# Shaping a minibinder against a bacterial protein tyrosine phosphatase

The target was a bacterial protein tyrosine phosphatase.

Target sequence: MTSRAVPFRLVLLCTGNTCRSPLAAAAFREELGADAERVEVLSAGTAASDGQPASLGASEAAARAGLDLAAHRSRRPDAGLLSDADLVLVMEHEHARAAEALGADPCRIHVLSEWPEPGEPALAVSDPFGGSLEAYEECLGRIRRHVRRIVPRVREALRSRPA

Starting binder sequence: MALRRLSREERKEYFNELWQDFEKQFFQFQEDIERELRRRGEDVEEVRRFFREEMREFQREYNRVYNELFR

Computed backbone of the complex, before any changes:
């Protein structure tokens, strides 16, 4: 038996892995703060090209919010990435179906928007690509609101794991 | 710069830099047209929709070429 302190694996999934999922990964790392050492935050795209940077709009919106996507490179998920994930967060229901087809445990797949702020509709986080900078900033704002609702659940799960 | 001296990952970075330069110029062109239309009191929503669709098509074509190059 391998001795370990295996971090909680969180995978953020969208289509291209150049807009929504890298923004969400950055937002999670920010919100987790010190707990980020215990959470492996990864992102991937169901139809991603391998090795592309975040889109210009995503990078600019991130920078204005104090987040840095410069090191991000897009990737496709492999089966091990998803099957070993403790939580898979998707942007839209079609990503959930793709994640399941790639071996993710359906009990661990959730749409990011399942946890809206009070009064905010539980709608999928739509793709901002090709839109104005304001559209990317609105997308990031929605992502950050969902992240604030989800991180306490991740922290609860961390409390039941060895350090 | 001789591309054959670059590693596979360095070649990806080179082509991605070319794409990012194009993306930046495309965004600037769109911004300039929208600014001129606003100055004239014209509606920009149709033009915004047009640029969004065109950029999405350019991205799809770039991705297709990129994927062929680095298959």
């Amino acid at each position: 038996m391998t001795s370990r302190a295996v971090p909680f694996r969180l995978v953020l999934l969208c289509t291209g892995n150049t807009c929504r999922s890298p923004l969400a990964a950055a937002a999670f790392r920010e919100e987790l703060g010190a707990d980020a050492e215990r959470v492996e935050v990864l992102s991937a795209g169901t139809a991603a090209s391998d090795g592309q940077p975040a889109s210009l709009g995503a990078s600019e919106a991130a920078a204005r919010a104090g987040l840095d996507l410069a090191a991000h490179r897009s990737r496709r998920p492999d089966a091990g990435l998803l099957s070993d994930a403790d939580l898979v967060l998707v942007m839209e229901h079609e990503h959930a179906r793709a994640a399941e087809a790639l071996g993710a445990d359906p009990c661990r797949i959730h749409v990011l928007s399942e946890w809206p702020e009070p009064g905010e509709p539980a709608l999928a986080v739509s793709d901002p690509f090709g839109g104005s900078l304001e559209a990317y900033e609105e997308c990031l704002g929605r992502i950050r609101r969902h992240v604030r609702r989800i991180v306490p659940r991740v922290r609860e799960a961390l409390r039941s794991r060895p350090a | 710069m001789a591309l054959r001296r670059l590693s596979r990952e360095e070649r990806k970075e080179y082509f991605n830099e070319l794409w990012q330069d194009f993306e930046k110029q495309f965004f600037q062109f769109q911004e300039d047209i929208e600014r001129e239309l606003r100055r004239r009191g014209e509606d920009v929503e149709e033009v915004r929709r047009f640029f969004r669709e065109e950029m999405r098509e350019f991205q799809r074509e770039y991705n297709r070429v990129y994927n062929e190059l680095f298959r």

All structures and binding effects here were computed rather than measured, and they may be mistaken.

## Helix 2 and the target's F129 loop

The first variant combined R52->L/R56->M in binder helix 2. R52 had rested against target G130, while R56 lay on target F129 and hydrogen-bonded to the backbone of D127 and F129. The predicted interaction lost much of its strength against the starting design, which remained the template. No reliable binding pose emerged. The hydrophobic replacements probably suited this loop poorly, since neither side chain can donate hydrogen bonds.

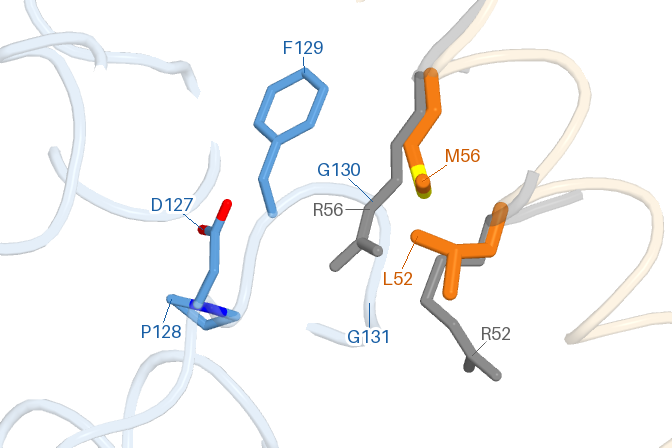
R52->L/R56->M overlaid on the template's pose, with old side chains in gray, new ones in orange and target D127 through G131 in blue. Each close-up shows one of several predicted models, with close polar atoms joined by dashes; only those that persist from model to model count as bonds in the text.

In E53->D/Q59->Y, binder E53 had no consistent partner, and Q59 touched target F129. This variant showed improved predicted binding and became the template. D53 stayed out of the interface, and Y59 still met F129, perhaps offering it a better surface with an aromatic ring, although neither substitution was tested alone. Binder E23 gained contact with target S55, and binder F27 with target S132 and L133. Binder K12 lost its salt bridge to target D50, and binder N16 its contact with target Q52.

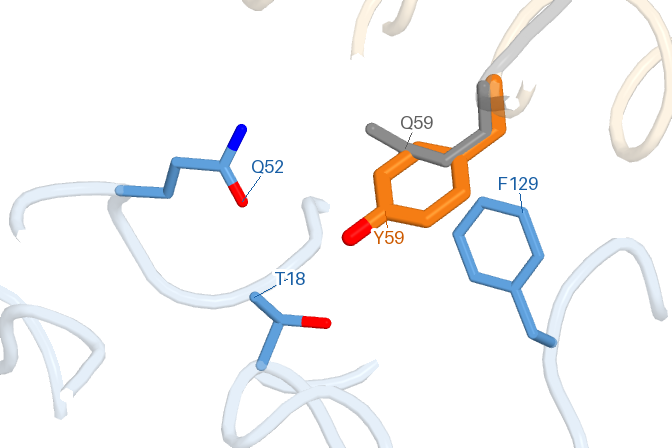
Q59->Y beside target T18, Q52 and F129.

R56->E/N63->Y replaced the arginine bonded to the target's D127 and F129 backbone, along with an asparagine hydrogen-bonded to target Q52. The modelled grip was far looser than before, and the binder could not be placed with confidence. Glutamate cannot donate to backbone carbonyls and may have been repelled by D127, while the tyrosine may have crowded Q52.

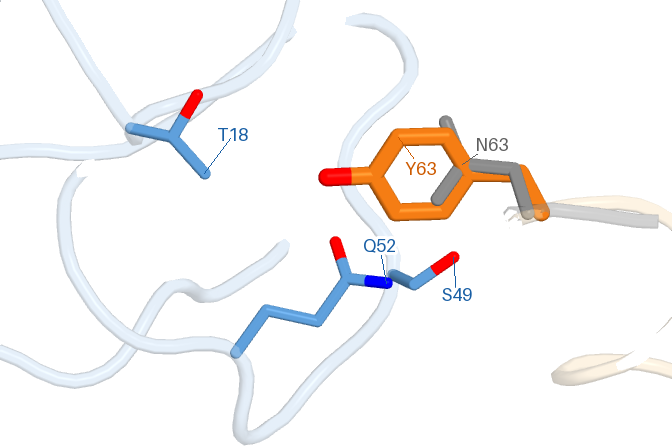
N63->Y overlaid on the template's pose, near target T18, S49 and Q52.

Q30->S/R56->M changed the same arginine together with a helix 1 glutamine that only grazed target G130, G131 and S132. The pair was predicted to make the binder bind worse. S30 had no regular partner, and M56 still lay on target F129 but made neither backbone hydrogen bond. Binder R48 also lost a salt bridge to target E134, and binder F27 left target L133. Hydrophobic contact alone seemed insufficient at position 56.

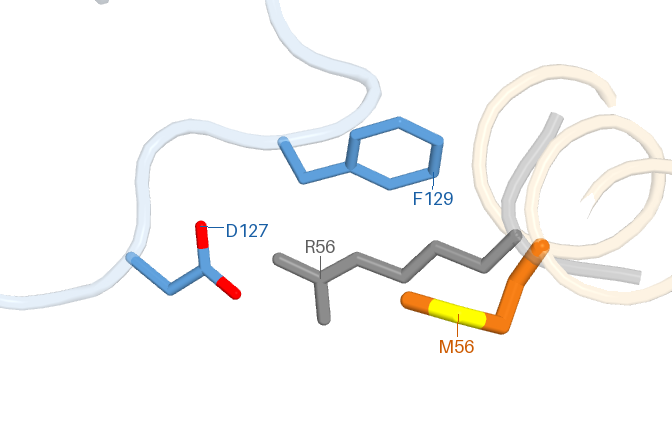
R56->M beside target D127 and F129.

## Helix 1 and the surfaces around target L56, R73 and G130

Before F27->Y/R52->L, binder F27 sat against target L56, S132 and L133, and binder R52 against target G130. The computed interaction lost strength relative to the template. Y27 retained only L56, and L52 merely brushed the loop. Binder M55 also came away from target F129 and G130. The added hydroxyl may have suited a largely nonpolar patch poorly, or the shorter leucine may have left the loop unsupported.

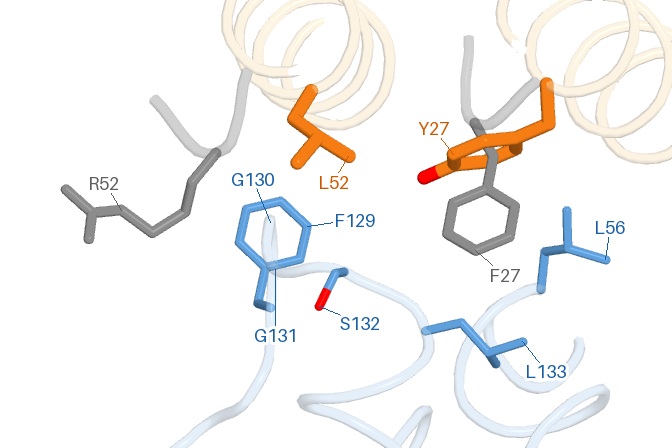
F27->Y/R52->L with target L56 and F129 through L133.

E23->D/R56->N shortened two side chains that bonded to target backbone: E23 at L56, where it also touched S55 and L56, and R56 at D127 and F129. The variant showed greatly reduced predicted binding and had no dependable pose. Both replacements were polar, so the likely problem was reach, because backbone groups have little freedom to move toward a shorter partner.

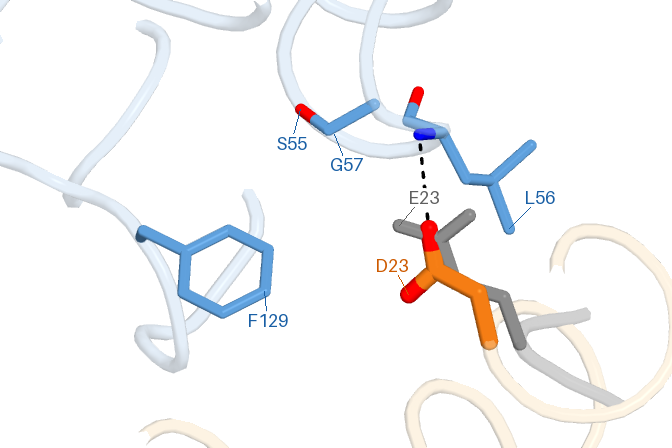
E23->D near target S55, L56, G57 and F129.

In E13->D/Y62->M, the original glutamate formed a salt bridge with target R73, and the tyrosine leaned on and hydrogen-bonded to target Q52. The expected grip was looser than before. D13 scarcely reached R73 and M62 made no lasting contact, while binder F27 traded target L133 for G57 and Y136. Aspartate preserved the charge but was apparently too short for the salt bridge.

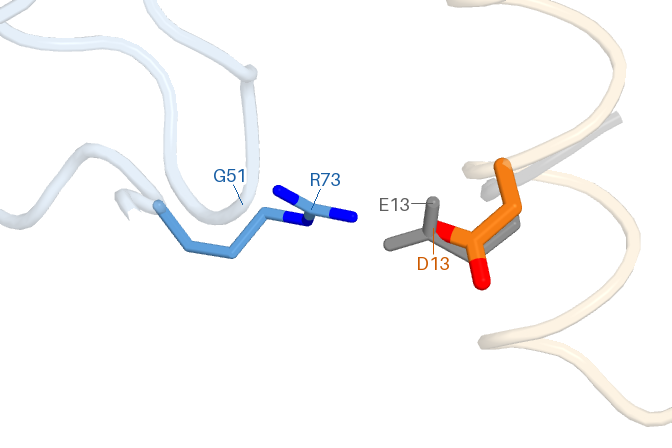
E13->D near target G51 and R73.

M55->K/R56->Q replaced a methionine covering target F129 and G130, and the neighboring arginine bonded to that loop. Together they were predicted to weaken binding. K55 hydrogen-bonded to the target's G130 and G131 backbone but gave up F129. Q56 kept both the contact and the hydrogen bond with F129 but lost D127. The new polar contacts apparently did not repay those losses.

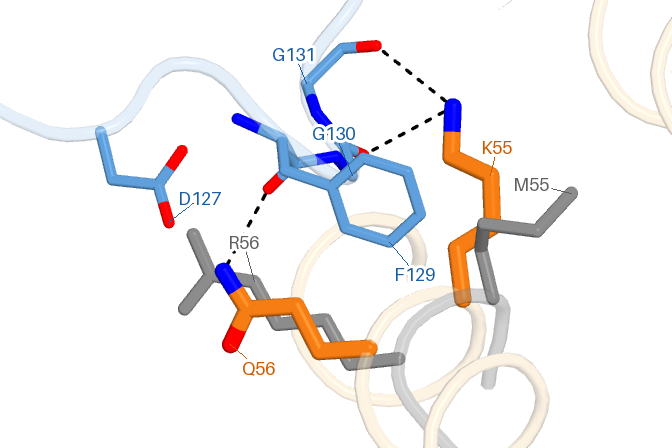
M55->K/R56->Q with target D127, F129, G130 and G131.

## The target's S49 to P53 loop and its neighbors

Q30->K/Y66->I altered the glutamine at the edge of target G130 to S132, and a tyrosine that lay against target S49 and Q52 and bonded to the D50 backbone. The predicted interaction was much weaker than the template's, with no trustworthy pose. Isoleucine offers neither a flat ring nor a side-chain hydrogen bond, a plausible cause, though the lysine may have contributed.

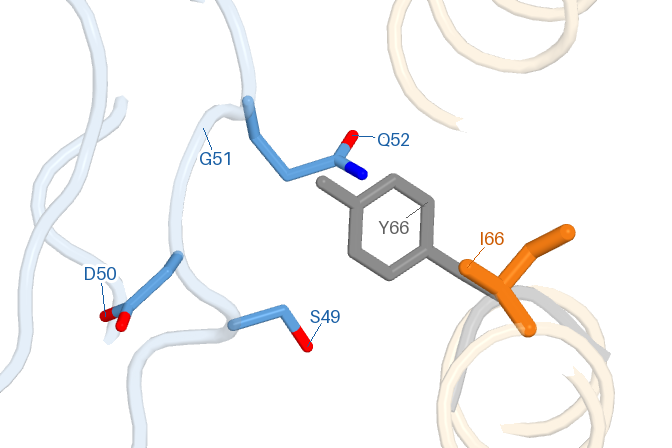
Y66->I beside target S49, D50, G51 and Q52.

For K24->N/Y59->D, binder K24 had only skimmed target L56, whereas binder Y59 rested on target F129. The variant showed sharply reduced binding in the prediction, and its placement was uncertain. Glutamine and tyrosine had both been accommodated at position 59, so a short, charged side chain, costly to strip of water beside F129, was the likelier culprit.

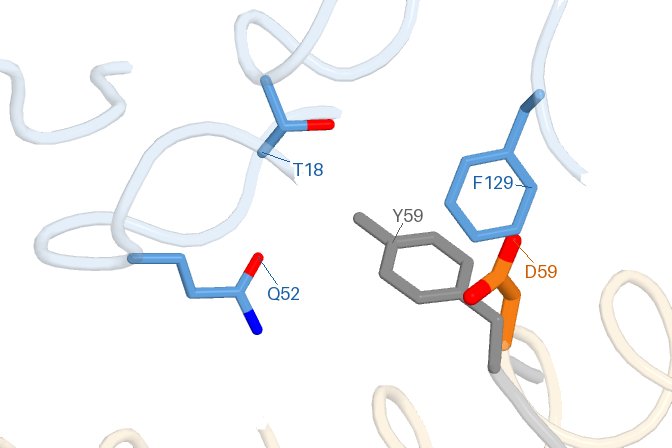
Y59->D overlaid on the template's pose, near target T18, Q52 and F129.

E23->V/Y62->F changed the side chains hydrogen-bonded to the target's L56 backbone and to its Q52, respectively. The modelled grip was far looser, and no convincing arrangement was found. Neither replacement could supply the old hydrogen bond. Alongside the earlier aspartate variant, this suggested that position 23 needed both the length and the carboxylate of glutamate.

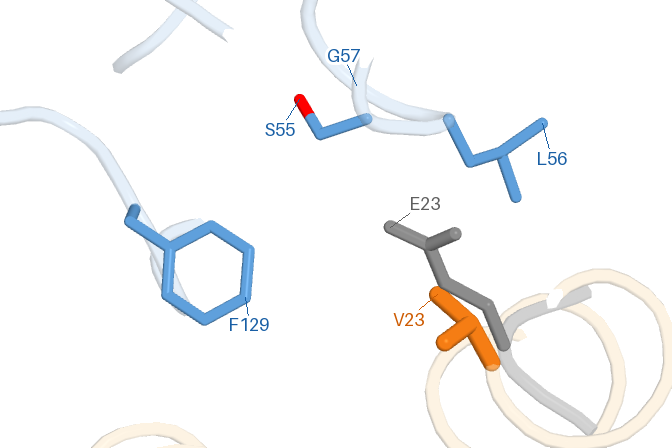
E23->V overlaid on the template's pose, near target S55, L56, G57 and F129.

In K12->N/N67->S, binder K12 had made marginal contact with target D50, and binder N67 had hydrogen-bonded to target S49. These substitutions were predicted to make binding far worse. Neither new residue held a contact. Binder W66 was not involved at this stage, but the tyrosine there lost target S49 and its bond to D50, and binder Y62 no longer rested on target Q52. N67 may therefore have helped hold this end of helix 2 against the loop.

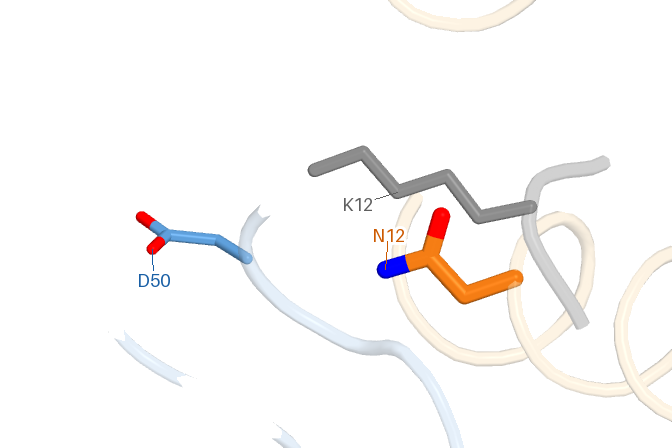
K12->N near target D50.

F51->Y/Y62->N exchanged a phenylalanine at the fringe of target G130 and the tyrosine on target Q52. The computed interaction kept roughly the strength of the template, which was retained. Y51 remained peripheral, and N62 only brushed Q52. The contacts of Y62 thus looked dispensable, pointing toward E13->D and E23->V as the costly substitutions in the earlier pairs involving position 62.

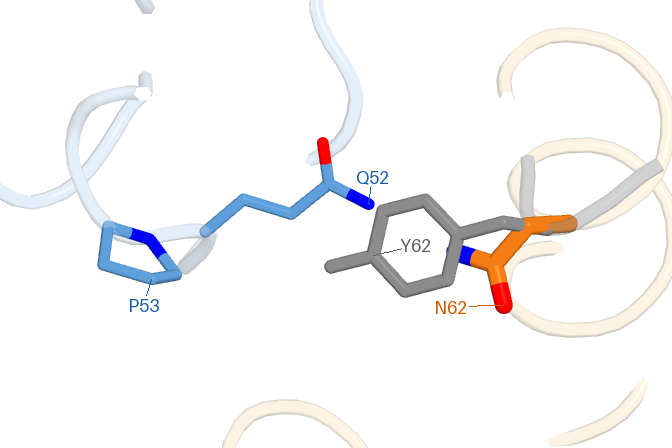
Y62->N beside target Q52 and P53.

## Both helices along the target's D127 to L133 stretch

E13->D/R56->W revisited the salt bridge to target R73 and the hydrogen bonds to the target's D127 and F129 backbone. The variant showed reduced predicted binding. D13 again hardly reached R73, and W56 lay against F129 without either bond. Binder E23 lost target S55, and binder F27 lost target S132 and L133. A large ring seemed no substitute for arginine, although the broken salt bridge confounded the comparison.

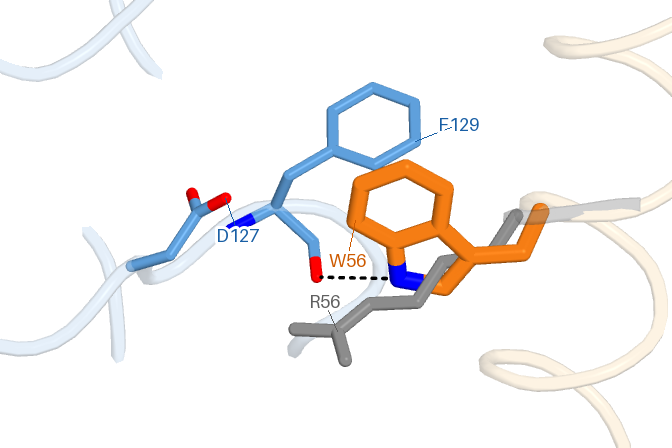
R56->W beside target D127 and F129.

Q30->D/R56->K changed the glutamine bordering target G130 to S132 and the arginine bonded to target D127 and F129. The expected grip was much looser than before. D30 just grazed S132, and K56 touched F129 without the backbone bonds. Among other shifts, binder R48 lost its salt bridge to target E134, while binder N63 gained a bond to target S49. Positive charge alone apparently could not replace arginine's broad array of donors, and D30 may have added repulsion near the acidic E134.

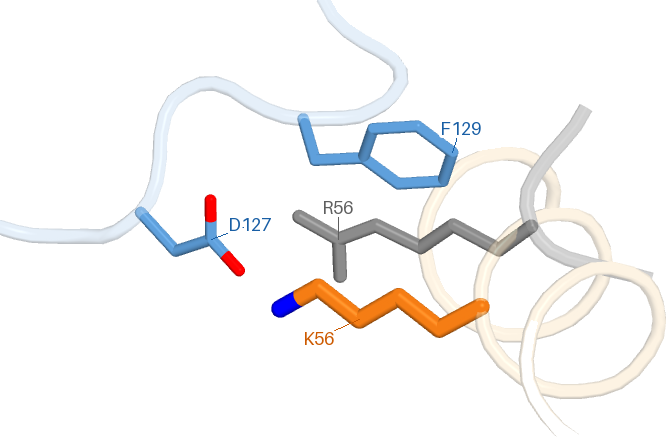
R56->K beside target D127 and F129.

F27->H/R52->D replaced the ring lying on target L56, S132 and L133, and the arginine against target G130. The pair was predicted to make the binder bind far worse, leaving no pose reliable enough to inspect. As with F27->Y/R52->L, a more polar ring came with a shorter residue at position 52, and either could have been responsible.

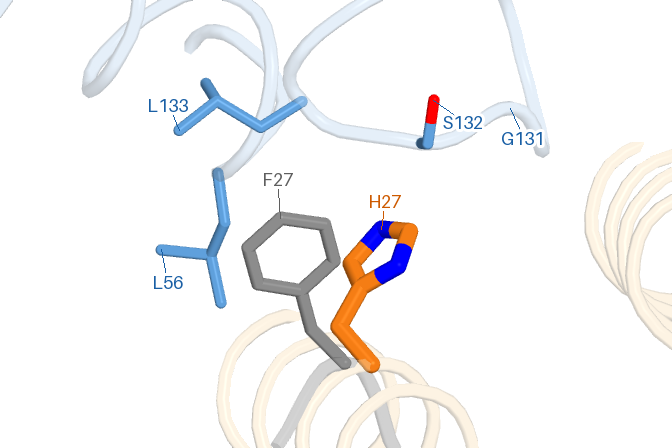
F27->H near target L56, G131, S132 and L133.

In E23->S/M55->N, binder E23 had engaged target S55 and L56, while binder M55 covered target F129 and G130. The modelled interaction lost a great deal of strength, and the binder adopted a different pose. S23 had no stable partner, and N55 lay loosely near target R97 and A101. Shortening a contact residue on each helix probably removed too much support for the original arrangement.

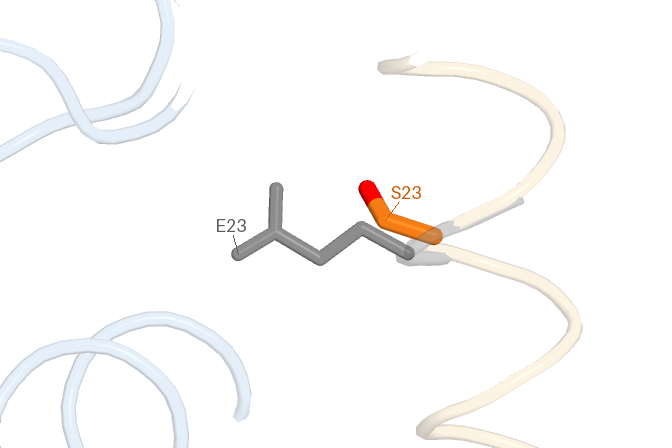
E23->S with the template overlaid on the variant's pose and no target residue near enough to draw.

## The target's D50 to L56 stretch and G130

Before Q20->R/Y66->W, binder Q20 rested on target P53, and binder Y66 met target S49, Q52 and the D50 backbone. The variant showed improved predicted binding and became the template. R20 hydrogen-bonded to the target's A54 backbone and lay along L56. W66 preserved the tyrosine's contacts, including the backbone bond, and added target G51.

Binder K12, Y59 and N63 also gained contacts with target D50, Q52 and S49, respectively, while binder E23 and Y62 lost some packing. Arginine's reach and tryptophan's broader ring, which still carries a hydrogen-bond donor, plausibly improved the fit, but their contributions could not be separated.

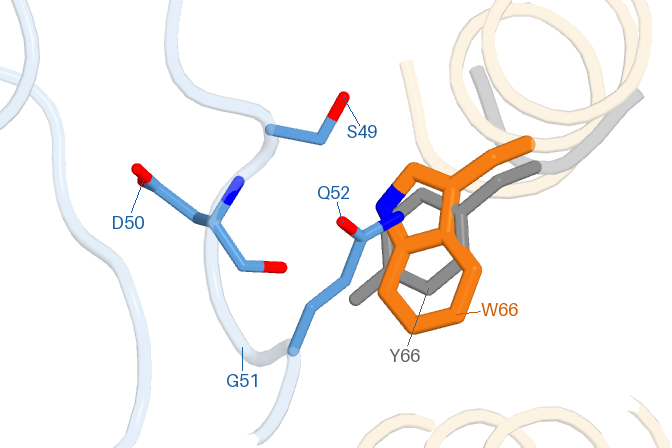
Y66->W beside target S49, D50, G51 and Q52.

K24->V/R52->V replaced a lysine in glancing contact with target L56 and the arginine on target G130. The predicted grip was far looser than the new template's, and no pose was well defined. Valine may have been too short to cover G130, as was suspected for leucine, and its branching near the backbone could also have destabilized both helices.

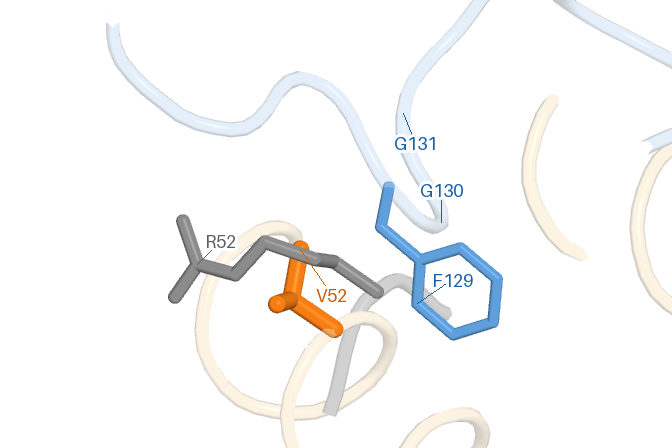
R52->V near target F129, G130 and G131.

## The whole interface

The best design carried Q20->R/E53->D/Q59->Y/Y66->W. Its predicted binding was far better than that of the starting design, and its interface was modelled with confidence.

Final binder sequence: MALRRLSREERKEYFNELWRDFEKQFFQFQEDIERELRRRGEDVEEVRRFFRDEMREFYREYNRVWNELFR

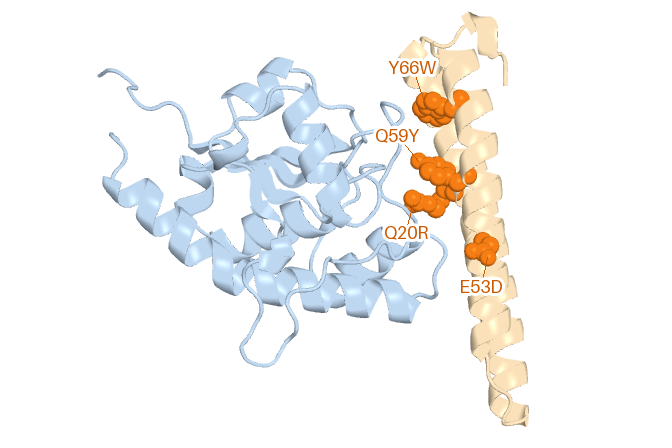
The final complex, with the target in pale blue, the binder in pale orange and side chains that differ from the start as orange spheres.

The predictions favored long side chains that could both cover the target's loops and hydrogen-bond to their backbone. At the target's F129 loop, this meant arginine at binder position 56, supported by a long R52, a hydrophobic M55 and an aromatic Y59. At the target's S49 to Q52 loop, they favored a broad ring with a donor at binder position 66, flanked by the amides of N63 and N67.

On binder helix 1, the favored K12, N16, R20 and E23 bonded to the backbone of target D50, G51, A54 and L56, respectively, and phenylalanine fared better than more polar rings at position 27. Salt bridges joined binder E13 to target R73 and binder R48 to target E134. Binder positions 51, 53 and 62 appeared more tolerant.

Because substitutions always came in pairs, these individual preferences remained inferences. Overall, the predictions argued against shortening binder E13, E23, R52 or N67, removing the rings at positions 59 and 66, or replacing R56 with a residue that matched only its charge or its bulk.